Engineer: The target is the ATP synthase epsilon chain from Actinomycetota.

Target sequence: MATLNVAMTSTKRNVWEGDASLVVLRTLDGEVGIMPGHSPLMGMLSDGPILIRPVEGEDIRAYIHEGFCTVDGNRVIILAEWLEMASEIDVRQAEQELEEARKQGTEAEVRKQEGRLQVAVGPHH

Starting minibinder: MTPREVLEIKMEMAFKQIRKMFREINSGKLSREERERTEKKIYEYAELLQELNEKVTEIEEEEARN

Predicted starting complex, target first:
Amino acid sequence: MATLNVAMTSTKRNVWEGDASLVVLRTLDGEVGIMPGHSPLMGMLSDGPILIRPVEGEDIRAYIHEGFCTVDGNRVIILAEWLEMASEIDVRQAEQELEEARKQGTEAEVRKQEGRLQVAVGPHH
Amino acid sequence: MTPREVLEIKMEMAFKQIRKMFREINSGKLSREERERTEKKIYEYAELLQELNEKVTEIEEEEARN
């Protein structure tokens, strides 16, 4: 069974490397699910959640703040200016920032904090 | 500067170059040959970032043991 060979690199040194069955991320054109056999892709990522499903182990979730992705064959390279792993996100702080953003009507900040919360707590409802 | 700080600066510079190269590709102004050359450089810088990050991880692990 074919798998993806994934490397996720950040200038903040939160990296992961391994074999995966799926990578989900957002490009400027929308959400993309990458599986073995995906056509070549090279492009900029939108800020937002990233999911990596390793062939063994728990799903890896992160929120990327700026990045790029290349897909060539089954090799996937994710480069981030900065990213937050799920465990690094302060849920209470993100909830407070979301409430503040909703009060002020700053839609971009609302989307950011909603995305960070999705990464930290998962889409379990 | 510490060895870790030197690596961090190199990583930031490499990422900045990758960002510039993606912007050049997206501008639509590159010839086909220029685009292909630029894409090859992006892959090279991506590999460099991975190598630099591995060295930073090795340093962090050594510091944690001491």

Analyst: Nothing here is measured in a lab; structures and outcomes alike are computed predictions.

Engineer: Give me a call on R4H in the binder: keep, cut, or indifferent?

Analyst: Indifferent; predicted binding is flat. Neither arginine nor histidine at this helix 1 position holds a steady target contact. Binder Asn53 gains a hydrogen bond to the backbone of target Arg13, but the starting design remains our template.

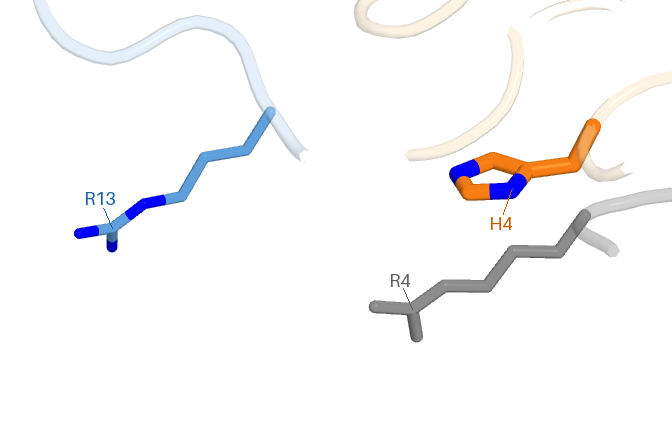
R4H near target Arg13, with the old side chain gray, the new one orange and target residues blue. Dashes in these pictures mark polar contacts in a single prediction; some don't hold up in repeat predictions, and the text doesn't count them.

Engineer: Do you estimate that E60D strengthens, weakens or preserves binding?

Analyst: Preserves it, by this prediction. The replacement shortens an acidic helix 2 side chain that has no lasting target contact either way. The template stays.

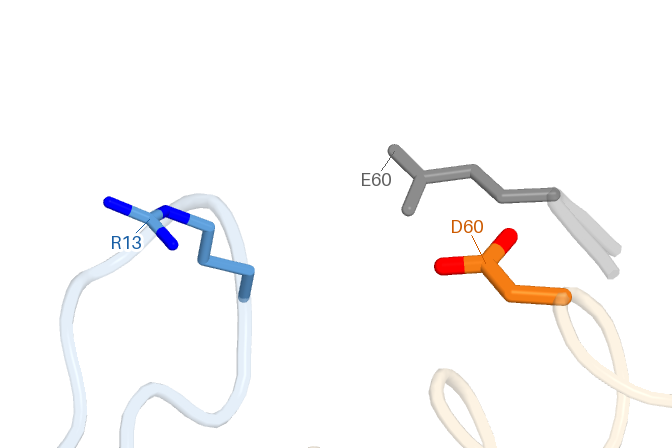
E60D with target Arg13.

Engineer: True or false: the F22M mutant binds less tightly than the template.

Analyst: False; predicted binding is roughly equal, so we retain Phe22. Its ring, on helix 1, lies against target Met42, Gly43, Met44 and Phe68. Methionine reaches all but Gly43, and binder Ile42 now meets Phe68. This hydrophobic strand surface apparently doesn't require an aromatic partner.

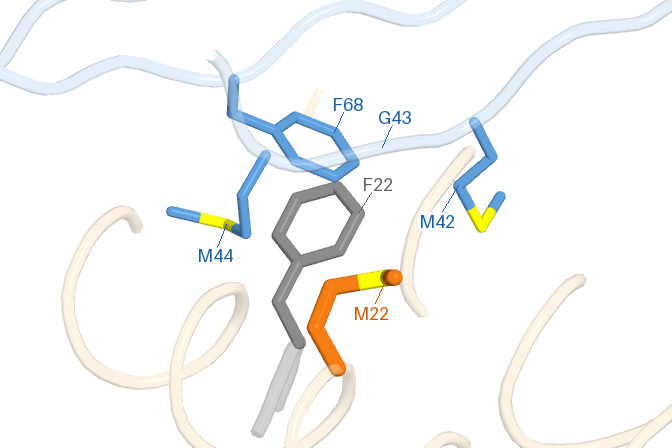
F22M with target Met42, Gly43, Met44 and Phe68.

Engineer: What's your call on F22L, I25K and I42R together?

Analyst: Cut; predicted binding worsens. The mutant has no reliable placement, so its contacts are unknown. In the template, binder Phe22 and Ile42 both cover target Met42, while Ile25 has no steady partner. Putting charge beside that greasy patch could be costly, but no replacement can be blamed individually.

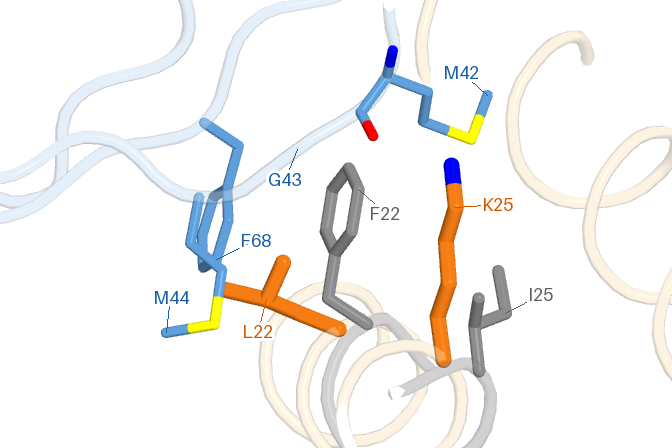
F22L and I25K laid onto the template's pose, with target Met42, Gly43, Met44 and Phe68.

Engineer: What's your best estimate for F15A?

Analyst: It preserves binding, by this estimate. Binder Phe15, on helix 1, rests on target Thr11, Glu66, Phe68, Leu79, Ala80 and Glu81, whereas alanine only grazes Thr11 and Leu79. Binder Tyr43 gains a hydrogen bond to target Val71's backbone, but the contacts don't really explain the tolerance. The template retains Phe15.

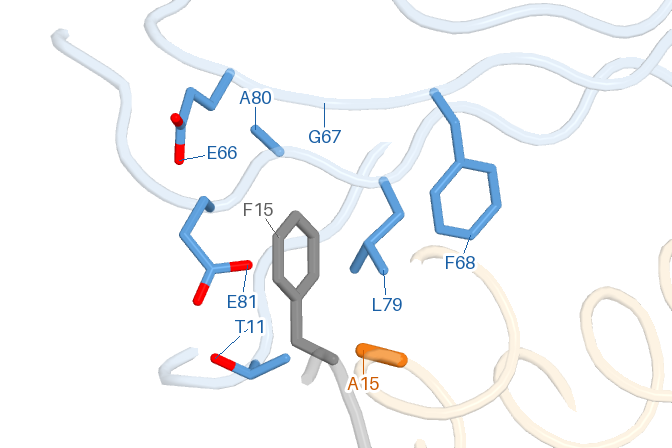
F15A with target Thr11, Glu66, Phe68, Leu79 and neighbors.

Engineer: True or false: Y43F loosens binding.

Analyst: False; computed binding is about equal. Both rings sit on target Met42 and Thr70 from helix 2, and phenylalanine also touches Asp72. The hydroxyl seems dispensable here, though Tyr43 stays.

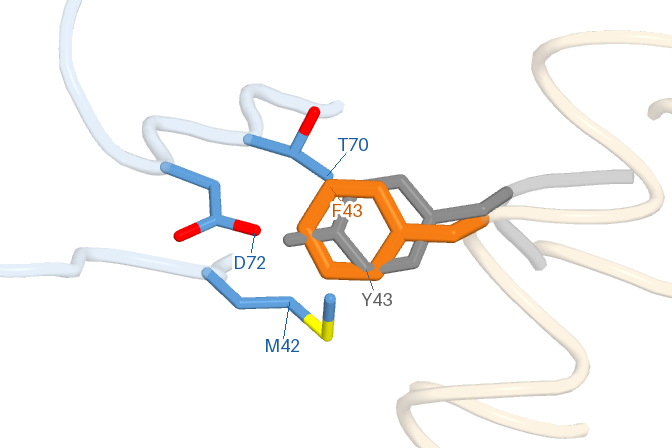
Y43F with target Met42, Thr70 and Asp72.

Engineer: Keep, cut, or indifferent on Q50I?

Analyst: Keep; predicted binding improves, making this the template. On helix 2, binder Gln50 hydrogen-bonds to target Arg75. Isoleucine instead nestles against Ala7, Thr9 and Ile77 on the target's strands, probably covering their nonpolar surfaces better. Hydrogen bonds also form from binder Tyr43 to the backbone of target Val71, and from binder Asn53 to those of Ser10 and Arg13.

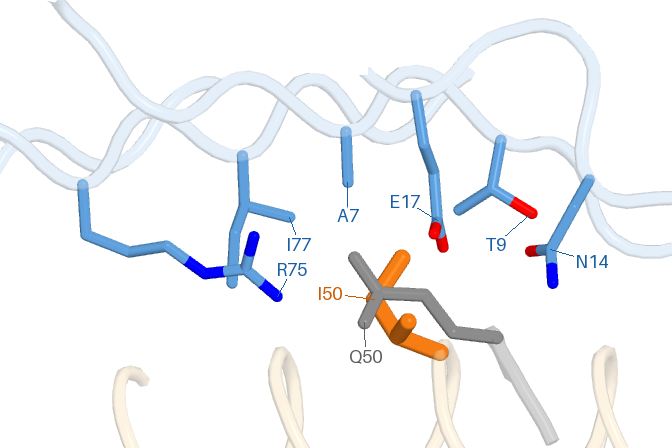
Q50I with target Ala7, Thr9, Arg75, Ile77 and neighbors.

Engineer: Would F22I, E39F and E47Y together strengthen, weaken or preserve binding?

Analyst: Weaken it greatly, by this estimate, and no dependable pose emerges. In the template, binder Phe22 and Glu39 lie against target Met42, and binder Glu47 pairs with target Arg75 while touching Ile77. Tyrosine cannot make that salt bridge, but the three effects are inseparable. The template stays.

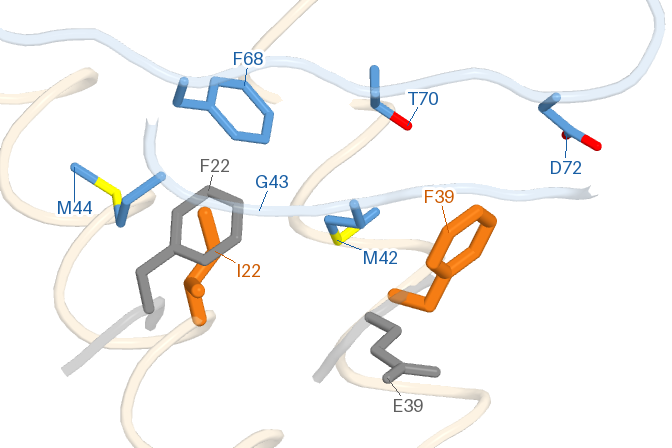
F22I and E39F with target Met42, Met44, Phe68, Thr70 and neighbors.

Engineer: True or false: the E24L mutant binds less tightly.

Analyst: False; predicted binding barely changes. Neither side chain engages the target from this helix 1 position, so the added hydrophobicity has nothing there to cover. Glu24 remains.

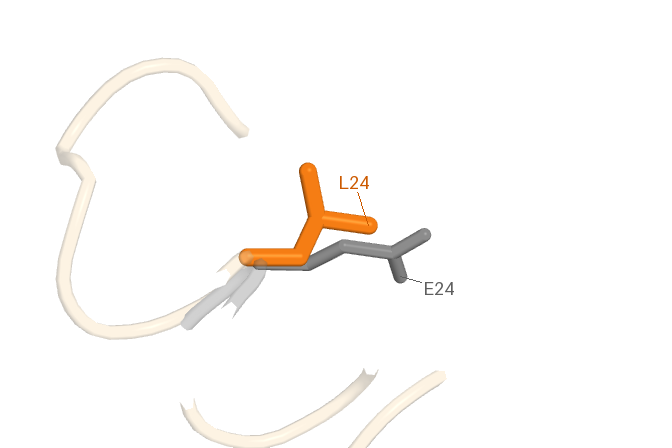
E24L, with no target residue close enough to draw.

Engineer: Give me a call on I18K.

Analyst: Cut; predicted binding worsens sharply. Both isoleucine and lysine lean on target Phe68 from helix 1, but lysine brings a charge to a hydrophobic spot, which is probably unfavorable. Binder Leu49 also loses target Leu79. New contacts elsewhere, including a salt bridge from binder Glu8 to target Lys12, don't compensate.

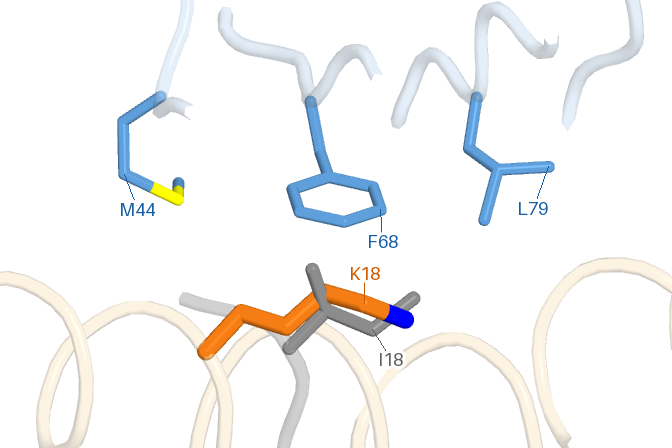
I18K, with the old binder laid onto the new pose, beside target Met44, Phe68 and Leu79.

Engineer: How do you estimate E12R, R19M and T57E in combination?

Analyst: They weaken predicted binding, so the template stays. Binder Glu12 only brushes target Thr11, while arginine there approaches the like charge of target Lys12. Binder Met19 touches target Met44, giving up arginine's contact with Phe68 and salt bridges to Glu66 and Glu81. Binder Glu57 adds a hydrogen bond to target Asn14. Repulsion or lost charge pairs could contribute, but neither is isolated.

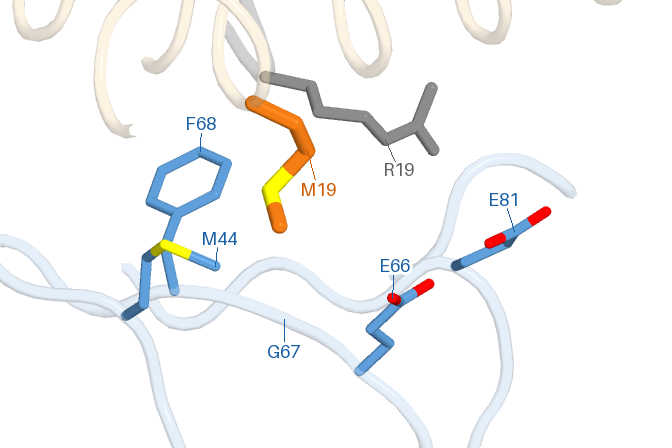
R19M with target Met44, Glu66, Gly67, Phe68 and Glu81.

Engineer: True or false: F15M costs affinity.

Analyst: False; modelled affinity is roughly equal. Methionine holds on to target Thr11, Phe68, Leu79 and Glu81, losing only Ala80. As with alanine, the ring appears optional, though Phe15 stays.

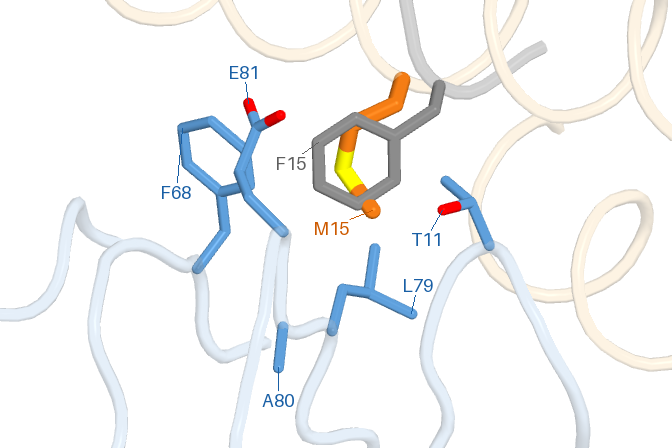
F15M with target Thr11, Phe68, Leu79, Ala80 and Glu81.

Engineer: Keep or cut R19K, E47F and I50E as a set?

Analyst: Cut; predicted binding is far worse. Binder Lys19 retains both salt bridges but leaves target Phe68. Binder Phe47 finds no steady partner, and Glu50 takes over the bridge to target Arg75, abandoning Ala7, Thr9 and Ile77. Binder Ala46 loses Ile77 too, and two hydrogen bonds to the target's backbone disappear. Uncovering that patch plausibly hurts, although the replacements act together.

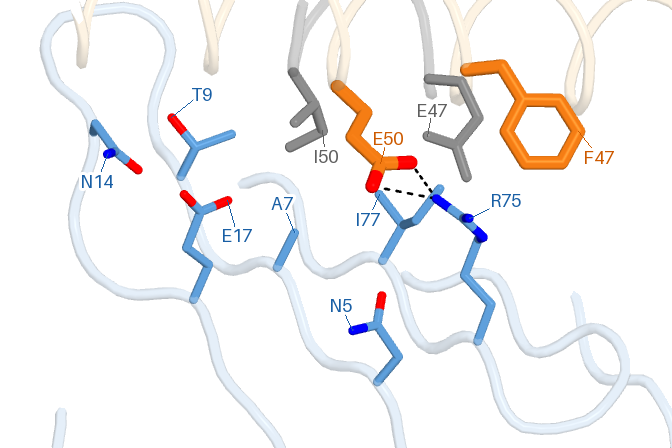
I50E and E47F with target Ala7, Thr9, Arg75, Ile77 and neighbors.

Engineer: Could you estimate whether F22Q strengthens, weakens or preserves binding?

Analyst: Strengthens, by this prediction, and it becomes the template. Glutamine releases target Met42 but stays against Gly43, Met44 and Phe68. Binder Ile42 gains target Phe68, and binder Arg19 gains Met44 while losing its bridge to Glu66. A slimmer side chain may let its neighbors settle, but methionine also brings Ile42 to Phe68 without benefit, so the contacts don't fully explain the gain.

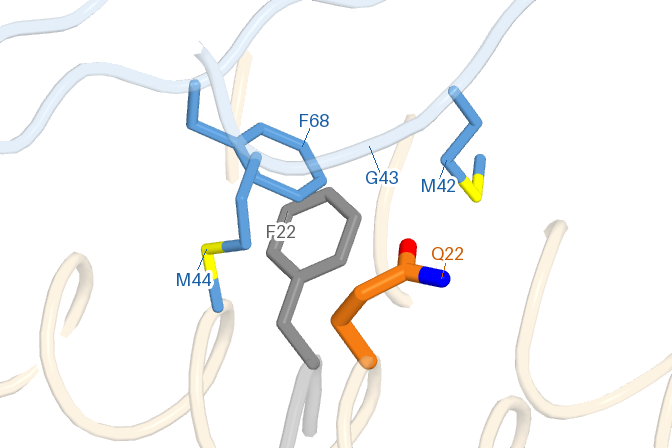
F22Q with target Met42, Gly43, Met44 and Phe68.

Engineer: True or false: combining M11A, R19M and K20R loosens binding.

Analyst: False; the mutant is predicted to bind more tightly and becomes the template. Binder Ala11 skims target Thr11 as methionine does, and position 20 stays out of contact. Binder Met19 trades the bridge to target Glu81 for Phe68, while still touching Met44. Elsewhere, binder Phe15 leaves Phe68, Leu49 moves from target Leu79 to Thr9, and Ile50 loses Thr9 but gains a backbone hydrogen bond with target Asn14. Methionine may suit the hydrophobic patch, yet R19M also appears in a weaker mutant, so credit belongs to the set.

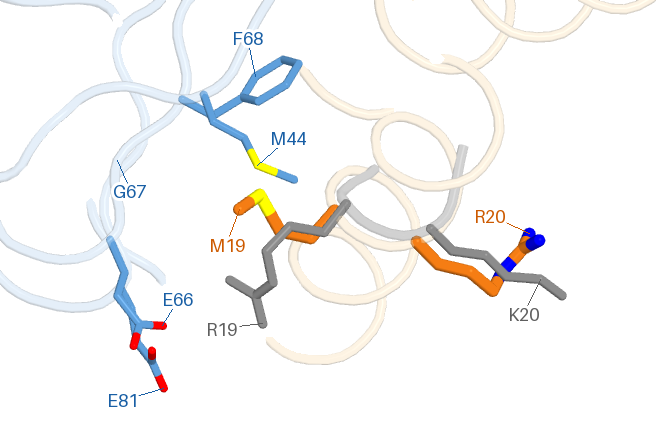
R19M and K20R with target Met44, Glu66, Gly67, Phe68 and Glu81.

Engineer: What's the call on Q22L?

Analyst: Cut; predicted binding falls steeply. Leucine adds target Met42 to glutamine's Met44 and Phe68, but binder Met19 loses Phe68 and binder Leu49 loses target Thr9. Since phenylalanine, methionine and glutamine are all accommodated, I infer that shape matters more than hydrophobicity here: a branched aliphatic side chain may crowd its neighbors.

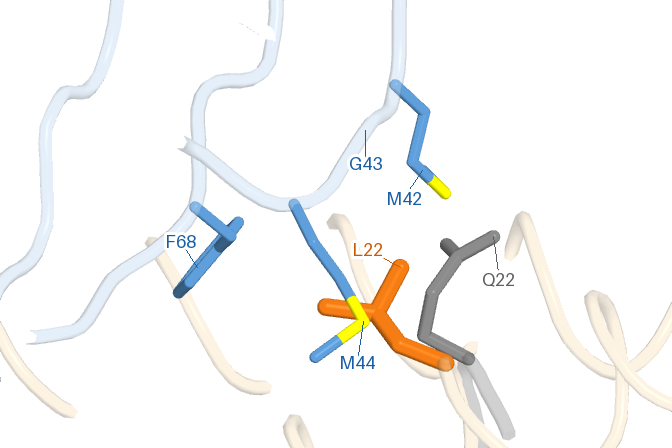
Q22L with target Met42, Gly43, Met44 and Phe68.

Engineer: What's your estimate for E51G?

Analyst: It preserves predicted binding. Neither residue has a steady target contact. Glycine can destabilize a helix, but no penalty shows here in helix 2. The template keeps Glu51.

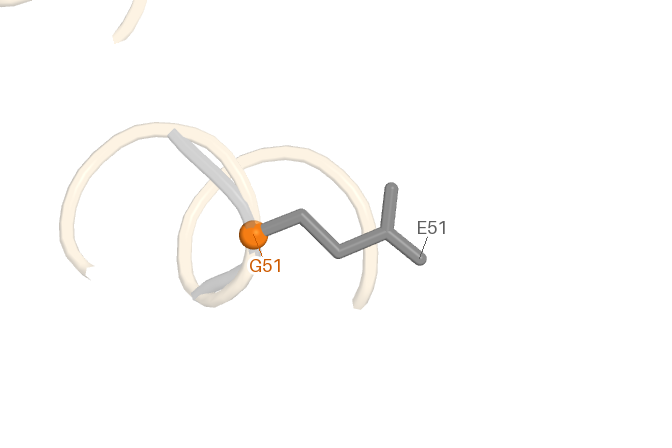
E51G, with no target residue near enough to draw.

Engineer: True or false: E12R alone binds less tightly than the template.

Analyst: False; computed binding is roughly equal. Binder Glu12 now forms a salt bridge with target Lys12, in a loop, and arginine pairs with target Glu81 instead. One charge pair seems to substitute for the other, so Glu12 stays.

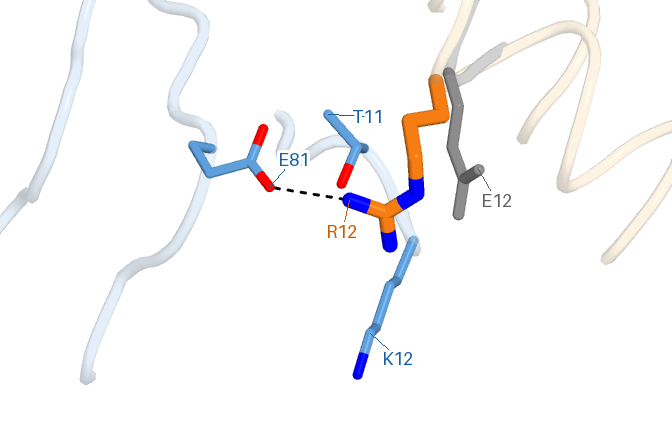
E12R with target Thr11, Lys12 and Glu81.

Engineer: Which design comes out best overall?

Analyst: The one carrying M11A, R19M, K20R, F22Q and Q50I. It is predicted to bind far better than the start, with a confidently modelled interface.

Final sequence: MTPREVLEIKAEMAFKQIMRMQREINSGKLSREERERTEKKIYEYAELLIELNEKVTEIEEEEARN

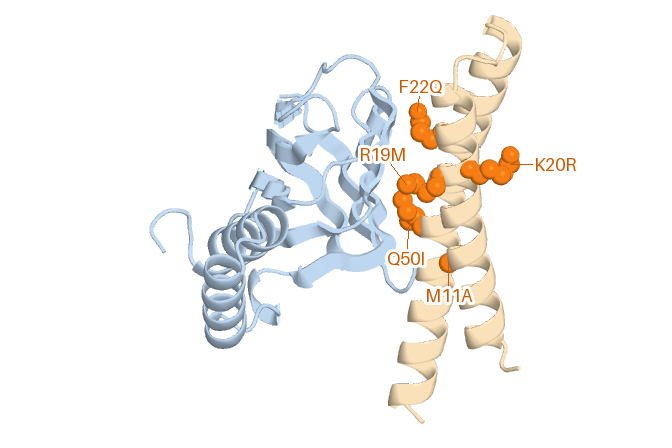
The final complex, with the target pale blue, the binder pale orange and side chains that differ from the start as orange spheres.

Engineer: What does this target want from a binder?

Analyst: The predictions favor covering two largely nonpolar patches on its strands. Target Met42, Met44 and Phe68 take hydrophobic side chains at binder positions 18, 19 and 42, with glutamine at 22 and an aromatic ring at 43. Target Ala7, Thr9 and Ile77 take binder Ala46, Leu49 and especially Ile50.

Around these, binder Glu47 pairs with target Arg75, and binder Asn53 hydrogen-bonds to target Thr9 and Ser10, though neither is tested alone. Position 15 tolerates smaller side chains, position 12 accepts either charge, and replacements away from the interface make little difference.

The predictions disfavor lysine at 18 and leucine at 22. With less certainty, because they come only in combinations, they also argue against charge at 42 or 50, isoleucine at 22 and aromatics in place of Glu47.